Engineer: The target is the bacterial fluoride-specific ion channel FluC: MWKDIIYVGIGGGIGSIFRFIVSRVIIRFVNQEWIFTGTLTVNITGCFLIGLLSGWMLSHQPENQLFRLLFIVGFCGGYTTFSTFAFENLRLLETNQRGLFTLYTSLGVALGLIAVWGGMKLTM

The starting antibody Fv, numbered sequentially along each chain, is: VH: QVQLVQSGAEVKKPGSSVKVSCKASGGSPNIPFDSWVRQAPGQGLEYLGWILPQVDVAKYNEKFKGRVTITADKSTSTAYMELSSLRSEDTAVYYCARTEYDYQRGFEVSDYWGQGTMVTVSS VL: DVVMTQSPLSLPVTLGQPASISCRSSQSLKTPYTSNSLYWFQQRPGQSPRRLIYKASKRDSGVPDRFSGSGSGTDFTLKISRVEAEDVGVYYCMQNLELRITFGQGTKLEIK

Predicted complex (target, then binder):
């Protein structure tokens, strides 16, 4: 039980660090109004990654609890963020950027689902 | 609660094939992992293979590789096991079983078994 | 393949008394990335099997707490603290190492 919590914590910590780094690298290449693309990038790549990891695990080692807790629950959980996604969308609405709000929300949901599906298909 | 209902008993001749169905009823948001197990009269349990219908991946016990085929139809929530080149020693009750997966709880969240299908191989 | 050996194969027990069933694997069921992939099943007369214990020691939902599993590596034990009449049946251990599932021979539990 408590070993499970430690694995999730380690994975989540590392995942959060990677989210921070990747997001900041992405926003170096965009204008201020497009800063949400950092979060979009980590969420989409995280969805793809959880698809890859889940498909591989289910096909080869469905019983591997360390793998699931460390990489799937932990890393992917920490690497993606719904709270930042929601916060950034609220800011877009409050600053009257309804076009960007619609784009960000639509892409986040649509590409996220496609990414999970595609990731699973590649490793199963 | 998931229920697994299997097709009825069959009598087959040596050299023929049998296809046993296993239909799942009851809603579940979890990813199914369906297994097939047989039990010869008065004997223990013997594993045949499994399928993950969501990703359309099946794997088989090496003892039966080449003779057993496990498939699934997601639209009808039905799994199938086909055993070819039947012999008298294949006479057994064939069970389907289901375990489920979710992201939080992992594999083996649940345990469901069908009622069994008697397959008799005799000339 | 991993051979699973159960002992005893027949176990007559007086009602209310404890029972113990052993299971030994030909290889360790413990790997660096997973704990013991050992399961216990109960098959009552005329019924389909039912999972009792997973991961060597974890009780399945709806299984009475008089059932307990223990062991690690190659040696595993299923214990029933107080046998009841409904416990009559055949008990199987099963290993699931790398999805190459094998069962023990079964232990028939009977009331004396």
């Amino acid at each position: 039980m408590w070993k499970d919590i430690i694995y999730v914590g380690i994975g989540g910590g590392i995942g959060s660090i990677f989210r921070f780094i990747v997001s900041r690298v992405i926003i170096r290449f965009v204008n201020q109004e497009w800063i949400f693309t950092g979060t979009l990038t980590v969420n989409i790549t995280g969805c793809f990654l959880i698809g890859l990891l889940s498909g591989w695990m289910l096909s080869h080692q469905p019983e591997n609890q360390l793998f699931r807790l460390l990489f799937i629950v932990g890393f992917c959980g920490g690497y993606t963020t719904f709270s930042t996604f929601a916060f950034e969308n609220l800011r877009l609405l409050e600053t009257n950027q309804r076009g960007l709000f619609t784009l960000y929300t639509s892409l986040g949901v649509a590409l996220g689902l496609i990414a999970v599906w595609g990731g699973m298909k590649l490793t199963m | 609660q998931v229920q697994l209902v299997q097709s009825g008993a069959e009598v087959k001749k040596p050299g023929s094939s049998v296809k046993v169905s296993c239909k799942a009823s009851g809603g579940s948001p979890n990813i199914p992992f369906d297994s097939w197990v047989r039990q010869a009269p008065g004997q223990g349990l013997e594993y045949l293979g499994w399928i993950l219908p969501q990703v359309d991946v099946a794997k088989y016990n090496e003892k039966f590789k080449g003779r057993v085929t496990i498939t699934a139809d997601k639209s009808t929530s039905t799994a199938y096991m086909e055993l070819s080149s039947l012999r008298s020693e294949d006479t057994a009750v064939y069970y389907c079983a289901r375990t489920e997966y979710d992201y939080q709880r992992g594999f083996e969240v649940s345990d469901y078994w069908g009622q069994g299908t008697m397959v008799t191989v005799s000339s | 393949d991993v051979v699973m050996t159960q002992s005893p194969l027949s176990l007559p027990v007086t009602l209310g008394q404890p029972a113990s069933i052993s299971c030994r694997s030909s290889q360790s069921l413990k790997t660096p990335y997973t704990s013991n992939s050992l399961y216990w099943f109960q098959q009552r007369p005329g019924q389909s099997p039912r999972r009792l214990i997973y991961k060597a020691s974890k009780r399945d939902s709806g299984v009475p707490d008089r059932f307990s599993g223990s062991g690690s590596g190659t040696d595993f034990t299923l214990k029933i603290s107080r046998v009841e009449a409904e416990d009559v049946g055949v008990y199987y251990c099963m290993q699931n190492l790398e999805l190459r599932i094998t069962f023990g021979q079964g232990t028939k539990l009977e009331i004396k």

Analyst: Every structure and binding effect here is predicted by a model, not measured in an assay.

Engineer: The first trial is VH Val57 to Thr, in CDR-H2, where valine rests against target Met124. Is the variant a tighter or a looser binder?

Analyst: Neither; predicted affinity about matches the parent sequence, so valine stays. Threonine has no steady target contact, suggesting that this packing contributes little.

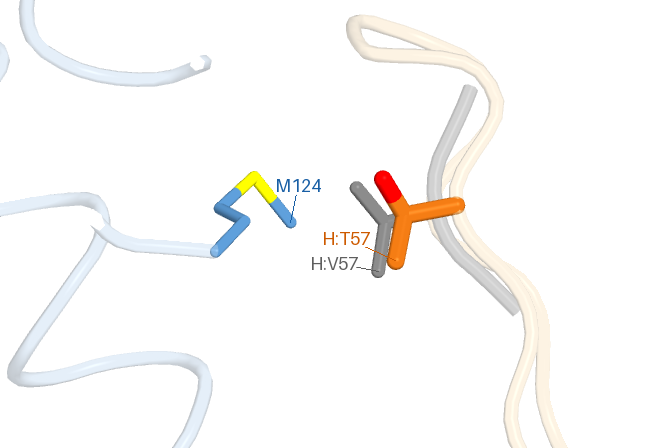
VH Val57 to Thr near target Met124, with the old side chain overlaid in gray, the new one in orange and the target in blue. Here and below, any dashes link polar atoms that lie close in one sampled model; the text goes by what most predictions agree on, which may be fewer bonds.

Engineer: In CDR-H3, VH Gln104 hydrogen-bonds through its backbone to target Arg68. Does binding rise after Gln104 to Tyr?

Analyst: Yes, predicted binding rises, and Tyr104 joins the parent sequence. Tyrosine makes the same backbone bond, so the contacts do not explain the gain.

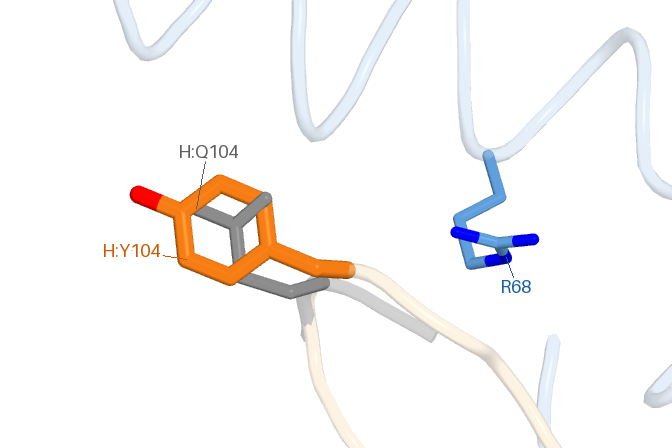
VH Gln104 to Tyr, with target Arg68.

Engineer: In this background VH Val57 has no steady contact. How does Val57 to Thr now affect the favourability of binding?

Analyst: Computed favourability is essentially unaffected. Threonine finds no lasting partner either, and valine stays.

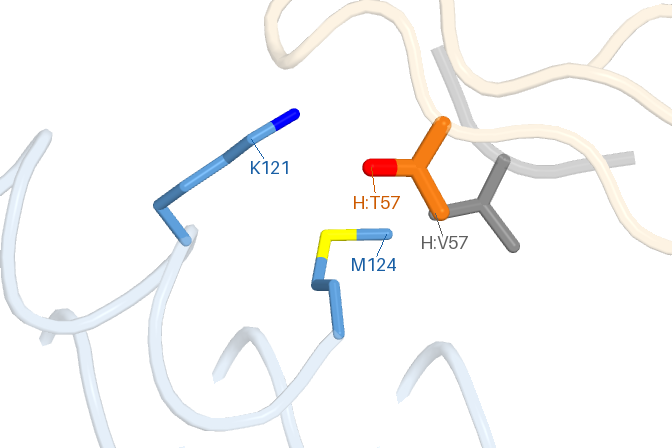
VH Val57 to Thr, with target Lys121 and Met124.

Engineer: VH Val55, in CDR-H2, lies against target Met124. Is the Val55 to Ile variant tighter or looser than the parent sequence?

Analyst: Neither, by prediction, so it is not kept. Isoleucine still meets Met124, and VH Phe33 gains contact with target Leu58. A slightly larger aliphatic group apparently does the same job.

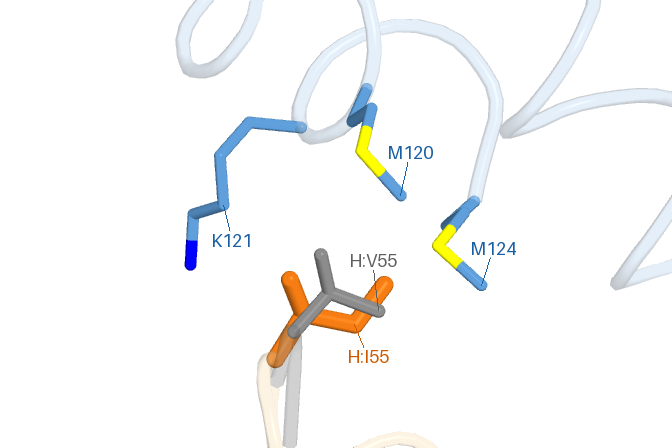
VH Val55 to Ile, with target Met120, Lys121 and Met124.

Engineer: Next come VH Leu52 to Thr, VH Gly106 to Asn and VL Thr34 to Ser. On the target, Leu52 grazes Leu58, Gly106 grazes Arg68, and Thr34 brushes Glu63 and Gln65. Does binding rise?

Analyst: No, predicted binding falls sharply, and all are dropped. The variant has no reliable modelled placement, and the loss cannot be assigned to any one replacement.

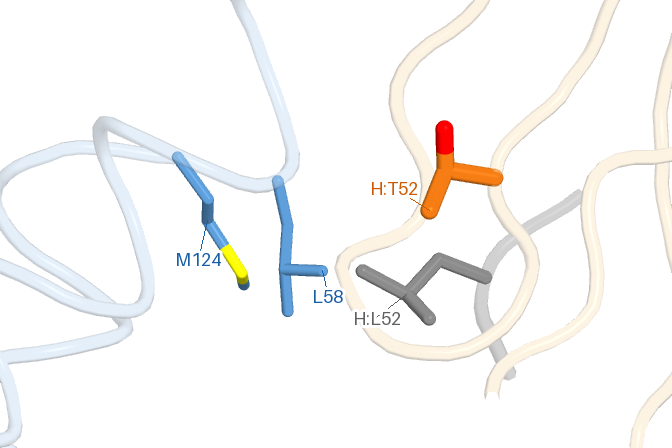
VH Leu52 to Thr, with target Leu58 and Met124.

Engineer: How is favourability affected by VH Leu52 to Gly alone, removing the CDR-H2 side chain that grazes target Leu58?

Analyst: It is about unchanged in the prediction, and leucine stays. Glycine has no steady contact, while VH Phe33 picks up Leu58. The leucine side chain seems dispensable here.

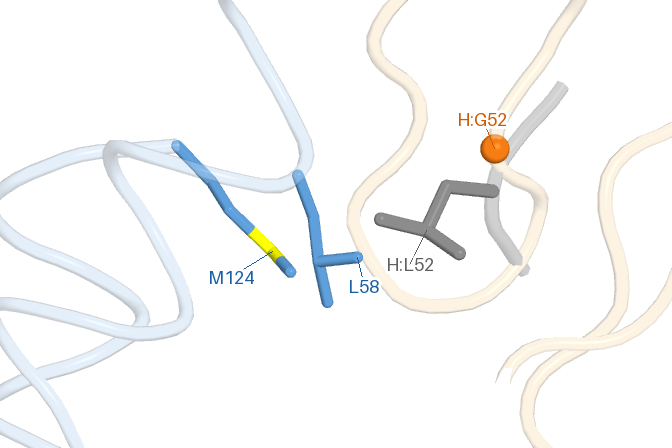
VH Leu52 to Gly, with target Leu58 and Met124.

Engineer: Take VH Tyr101 to His, Tyr104 to Asn and Phe107 to Trp, all in CDR-H3. Tyr101 packs against target Met57, Leu58 and Arg68, Tyr104 has its backbone bond to Arg68, and Phe107 covers target Leu58 and Pro62. Tighter or looser?

Analyst: Far looser by prediction, so the parent sequence stands. No dependable binding geometry emerges. Disturbed aromatic packing around Leu58 is a plausible cause, though the replacements are not separated.

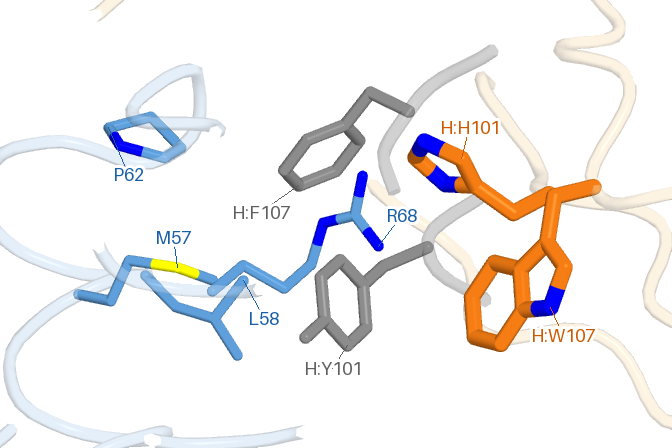
VH Tyr101 to His and Phe107 to Trp, laid onto the earlier pose, with target Met57, Leu58, Pro62 and Arg68.

Engineer: VH Leu52, Gly106 and Glu108 lightly touch target Leu58, Arg68 and Gln65, respectively. Does binding rise after Leu52 to Trp, Gly106 to Leu and Glu108 to Ser?

Analyst: No, computed binding falls steeply, and none is kept. The model cannot place this antibody with confidence. Added bulk at 52 or 106 might crowd the interface.

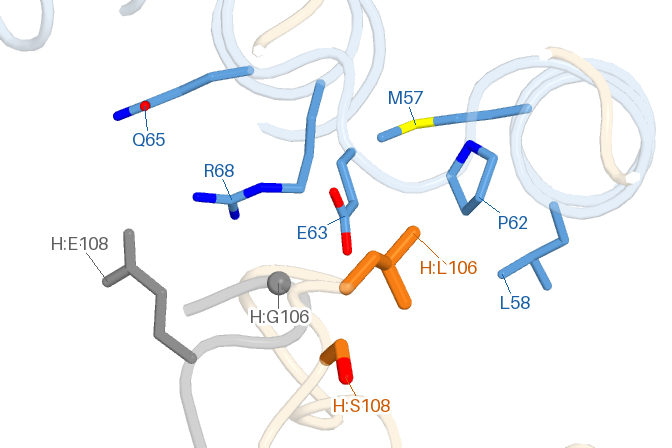
VH Gly106 to Leu and Glu108 to Ser, with target residues including Glu63, Gln65 and Arg68.

Engineer: What does VH Gly106 to Gln alone, at that slight contact with target Arg68, do to favourability?

Analyst: Predicted favourability goes far down, so glycine stays. There is no trustworthy complex to inspect, but this replacement suffices for the loss. CDR-H3 probably needs glycine's small size or its unusual backbone freedom here.

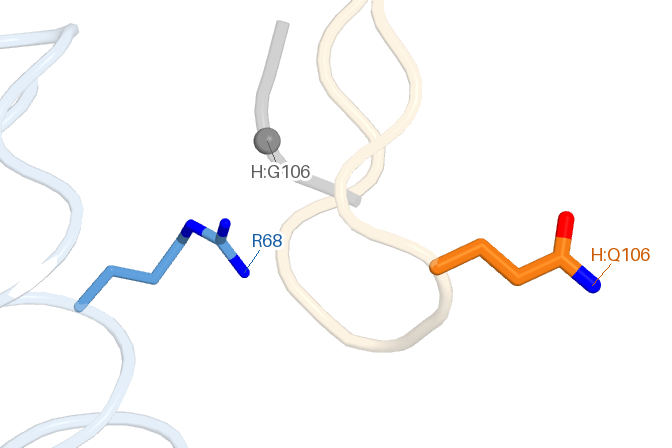
VH Gly106 to Gln, laid onto the earlier pose, with target Arg68.

Engineer: VH Phe107 sits against target Leu58 and Pro62. Does Phe107 to Glu make a tighter or a looser binder?

Analyst: A much looser one, the model predicts, and it is set aside. Its placement is uncertain. Glutamate likely suits that nonpolar patch poorly, and its charge may repel nearby target Glu63.

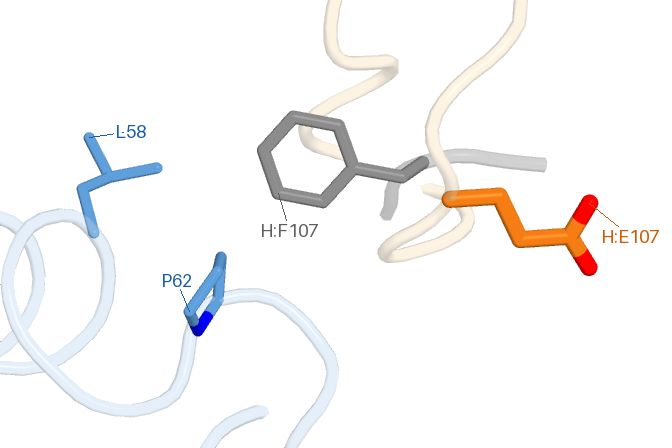
VH Phe107 to Glu, with target Leu58 and Pro62.

Engineer: VL Lys55, in CDR-L2, has no lasting target contact. Does binding rise with Lys55 to Tyr?

Analyst: No, predicted binding stays flat, and lysine remains. Tyrosine skims target Glu63 and Gln65, VL Asn96 meets Glu63, and VH Phe33 meets target Leu58. Extra contacts need not mean a better design.

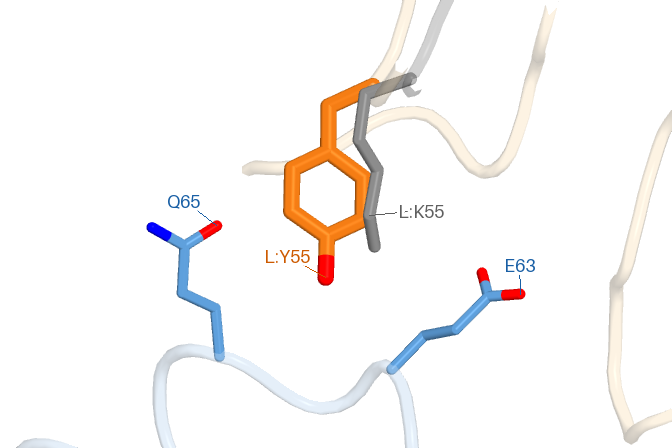
VL Lys55 to Tyr, with target Glu63 and Gln65.

Engineer: VH Glu108 only brushes target Gln65. How does favourability respond to Glu108 to Phe?

Analyst: It goes up in the prediction, and Phe108 enters the parent sequence. It packs against target Pro62 and Glu63, with a backbone hydrogen bond to Glu63. The pose shifts: VH Tyr101 leaves target Arg68 to pack against Pro62 and bond to its backbone, VH Phe33 reaches target Leu58, and VH Tyr103 loses its bonds to target Arg68 and Val73. A ring probably suits the proline surface better than a carboxylate near Glu63 does.

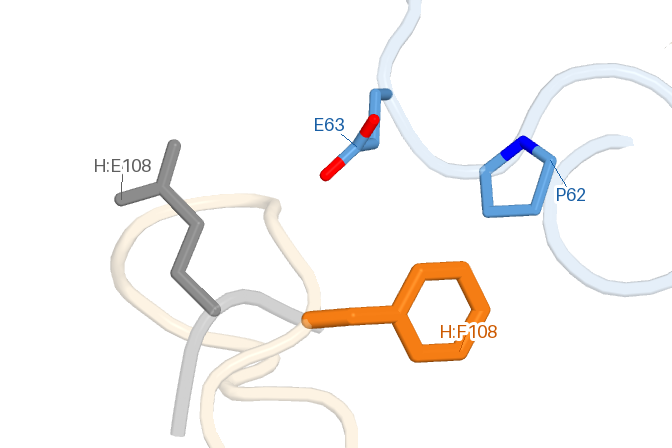
VH Glu108 to Phe, with the old binder laid onto the new pose beside target Pro62 and Glu63.

Engineer: Now VH Gln54 rests on target Met120, and the VH Gly106 backbone bonds to target Gln65. With Gln54 to Glu and Gly106 to Tyr, is binding tighter or looser?

Analyst: Far looser, as modelled, and neither is kept. Glu54 has no steady contact, while Tyr106 lies against target Gln65 and Arg68. VH Tyr103 regains Arg68, but VH Tyr104 loses its bond there, and VH Val55 and Tyr101 lose target Met120 and Met57, respectively. This fits a need for glycine at 106, although Glu54 may share the blame.

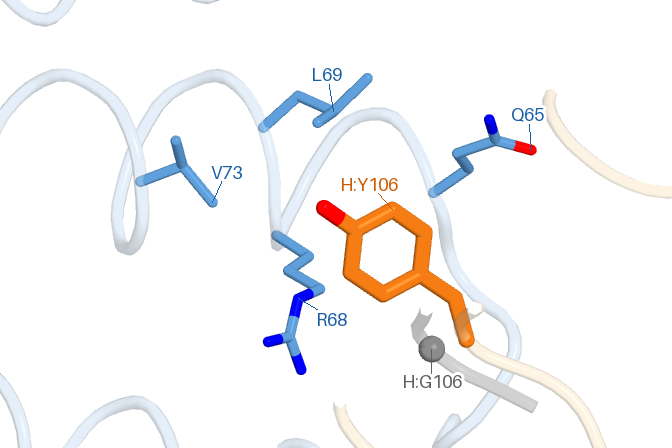
VH Gly106 to Tyr, with target Gln65, Arg68, Leu69 and Val73.

Engineer: VL Lys30, in CDR-L1, makes no steady contact. Does binding rise after Lys30 to Tyr?

Analyst: No, it is predicted to stay level, so lysine remains. VL Thr34 gains contact with target Glu63, but the tyrosine seems too distant to contribute.

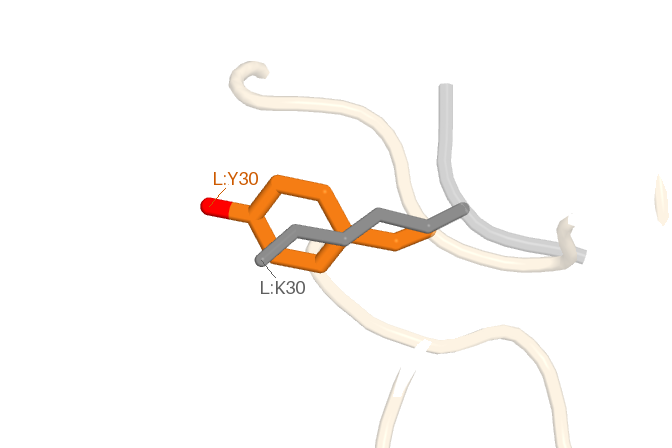
VL Lys30 to Tyr, with no target residue close enough to draw.

Engineer: VH Phe108 holds target Pro62 and Glu63, and VL Glu98, in CDR-L3, grazes target His60. How do VH Phe108 to Glu and VL Glu98 to Asp affect favourability?

Analyst: Computed favourability goes down, and the parent sequence stands. Neither new residue keeps a steady contact. VH Tyr101 swaps Pro62 for target Arg68, VH Tyr103 bonds to target Arg68 and Ile72, and VH Val55 loses target Met120. This looks like a reversal of the Phe108 gain, though Asp98 may contribute.

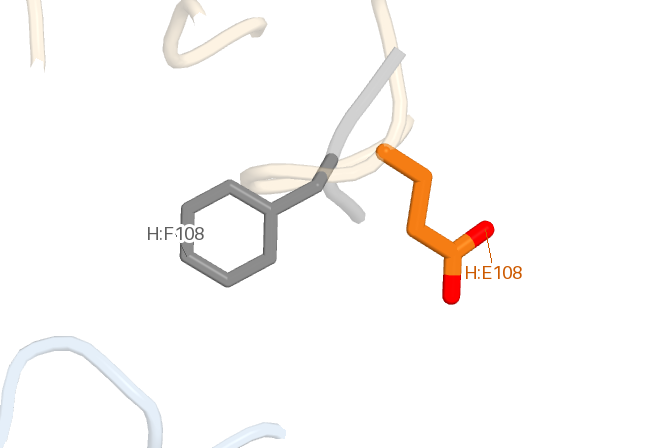
VH Phe108 to Glu, with the old binder laid onto the new pose and no target residue close enough to draw.

Engineer: VH Val57 now touches target Lys121 and Met124, and VH Phe107 lies on target Glu63. Is a variant with Val57 to Thr and Phe107 to Arg tighter or looser?

Analyst: Tighter, by prediction, and both are carried forward. Thr57 keeps Met124 and hydrogen-bonds to Lys121. Arg107 only skims target Glu63 and Gln65, and VH Tyr101 loses target Met57. The shifted pose may give threonine's hydroxyl a partner it lacked earlier, and arginine may complement Glu63's charge, but neither effect is isolated.

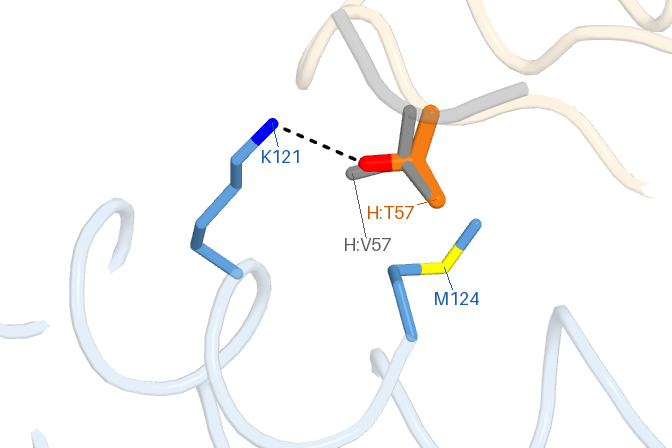
VH Val57 to Thr, with target Lys121 and Met124.

Engineer: Consider VH Trp50 to Phe, Val55 to Phe and Tyr104 to Asp. Trp50 contacts target Ser59 and Met124. Val55 contacts target Met120 and Met124, with a backbone bond to Lys121, and the Tyr104 backbone bonds to target Arg68. Does binding rise?

Analyst: Yes, predicted binding rises, and all are kept. Phe50 has no steady contact, Phe55 spans target Leu58, Met120 and Met124, and Asp104 retains the backbone bond. VH Ile31 and Phe33 gain target Leu58 and Pro62, respectively, and VH Lys59 moves its bond from the backbone of Met124 to that of Ser59. VH Thr57 loses its Lys121 bond, and VL Tyr33 leaves target Asn64. Broader hydrophobic coverage or a negative charge near Arg68 could help, but the credit belongs to the set.

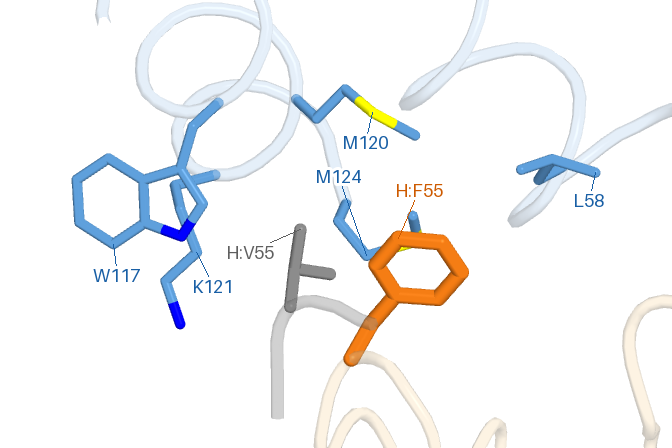
VH Val55 to Phe, with target Leu58, Trp117, Met120, Lys121 and Met124.

Engineer: Which design is best overall?

Analyst: This latest variant, predicted to bind far better than the start. It carries VH Phe50, Phe55, Thr57, Asp104, Arg107 and Phe108, with VL unchanged: VH: QVQLVQSGAEVKKPGSSVKVSCKASGGSPNIPFDSWVRQAPGQGLEYLGFILPQFDTAKYNEKFKGRVTITADKSTSTAYMELSSLRSEDTAVYYCARTEYDYDRGRFVSDYWGQGTMVTVSS VL: DVVMTQSPLSLPVTLGQPASISCRSSQSLKTPYTSNSLYWFQQRPGQSPRRLIYKASKRDSGVPDRFSGSGSGTDFTLKISRVEAEDVGVYYCMQNLELRITFGQGTKLEIK

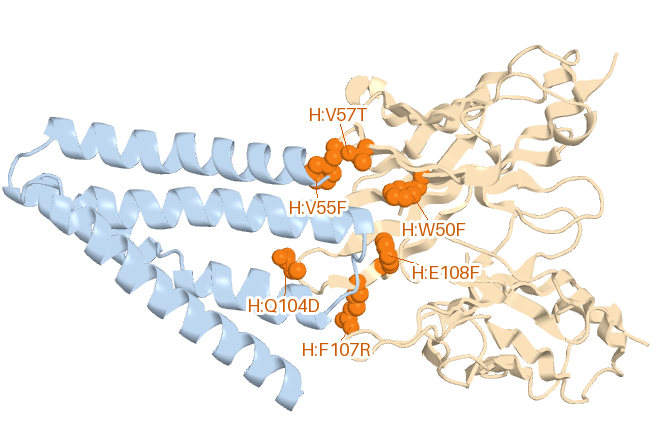
The final complex, with the target pale blue, the binder pale orange and side chains that differ from the start as orange spheres.

Engineer: What does this target want from a binder?

Analyst: The predictions favour hydrophobic, largely aromatic cover for target Leu58, Pro62, Met120 and Met124, supplied by VH Phe33, Phe55, Tyr101 and Phe108. The ring at 108 has the most direct support. They also favour a CDR-H3 whose backbone at VH 104 to 106 hydrogen-bonds to target Gln65 and Arg68, with glycine at 106 and latitude for quite different side chains at 104.

Around that core, polar partners suit the modelled interface. VH Tyr103 bonds to target Ser54 and VH Lys59 to the backbone of target Ser59, while target Glu63 takes a hydrogen bond from VL Tyr39 and a salt bridge from VL Lys55. The predictions argue against replacing VH Gly106, placing glutamate at VH 107 or 108, or changing the CDR-H3 aromatics wholesale.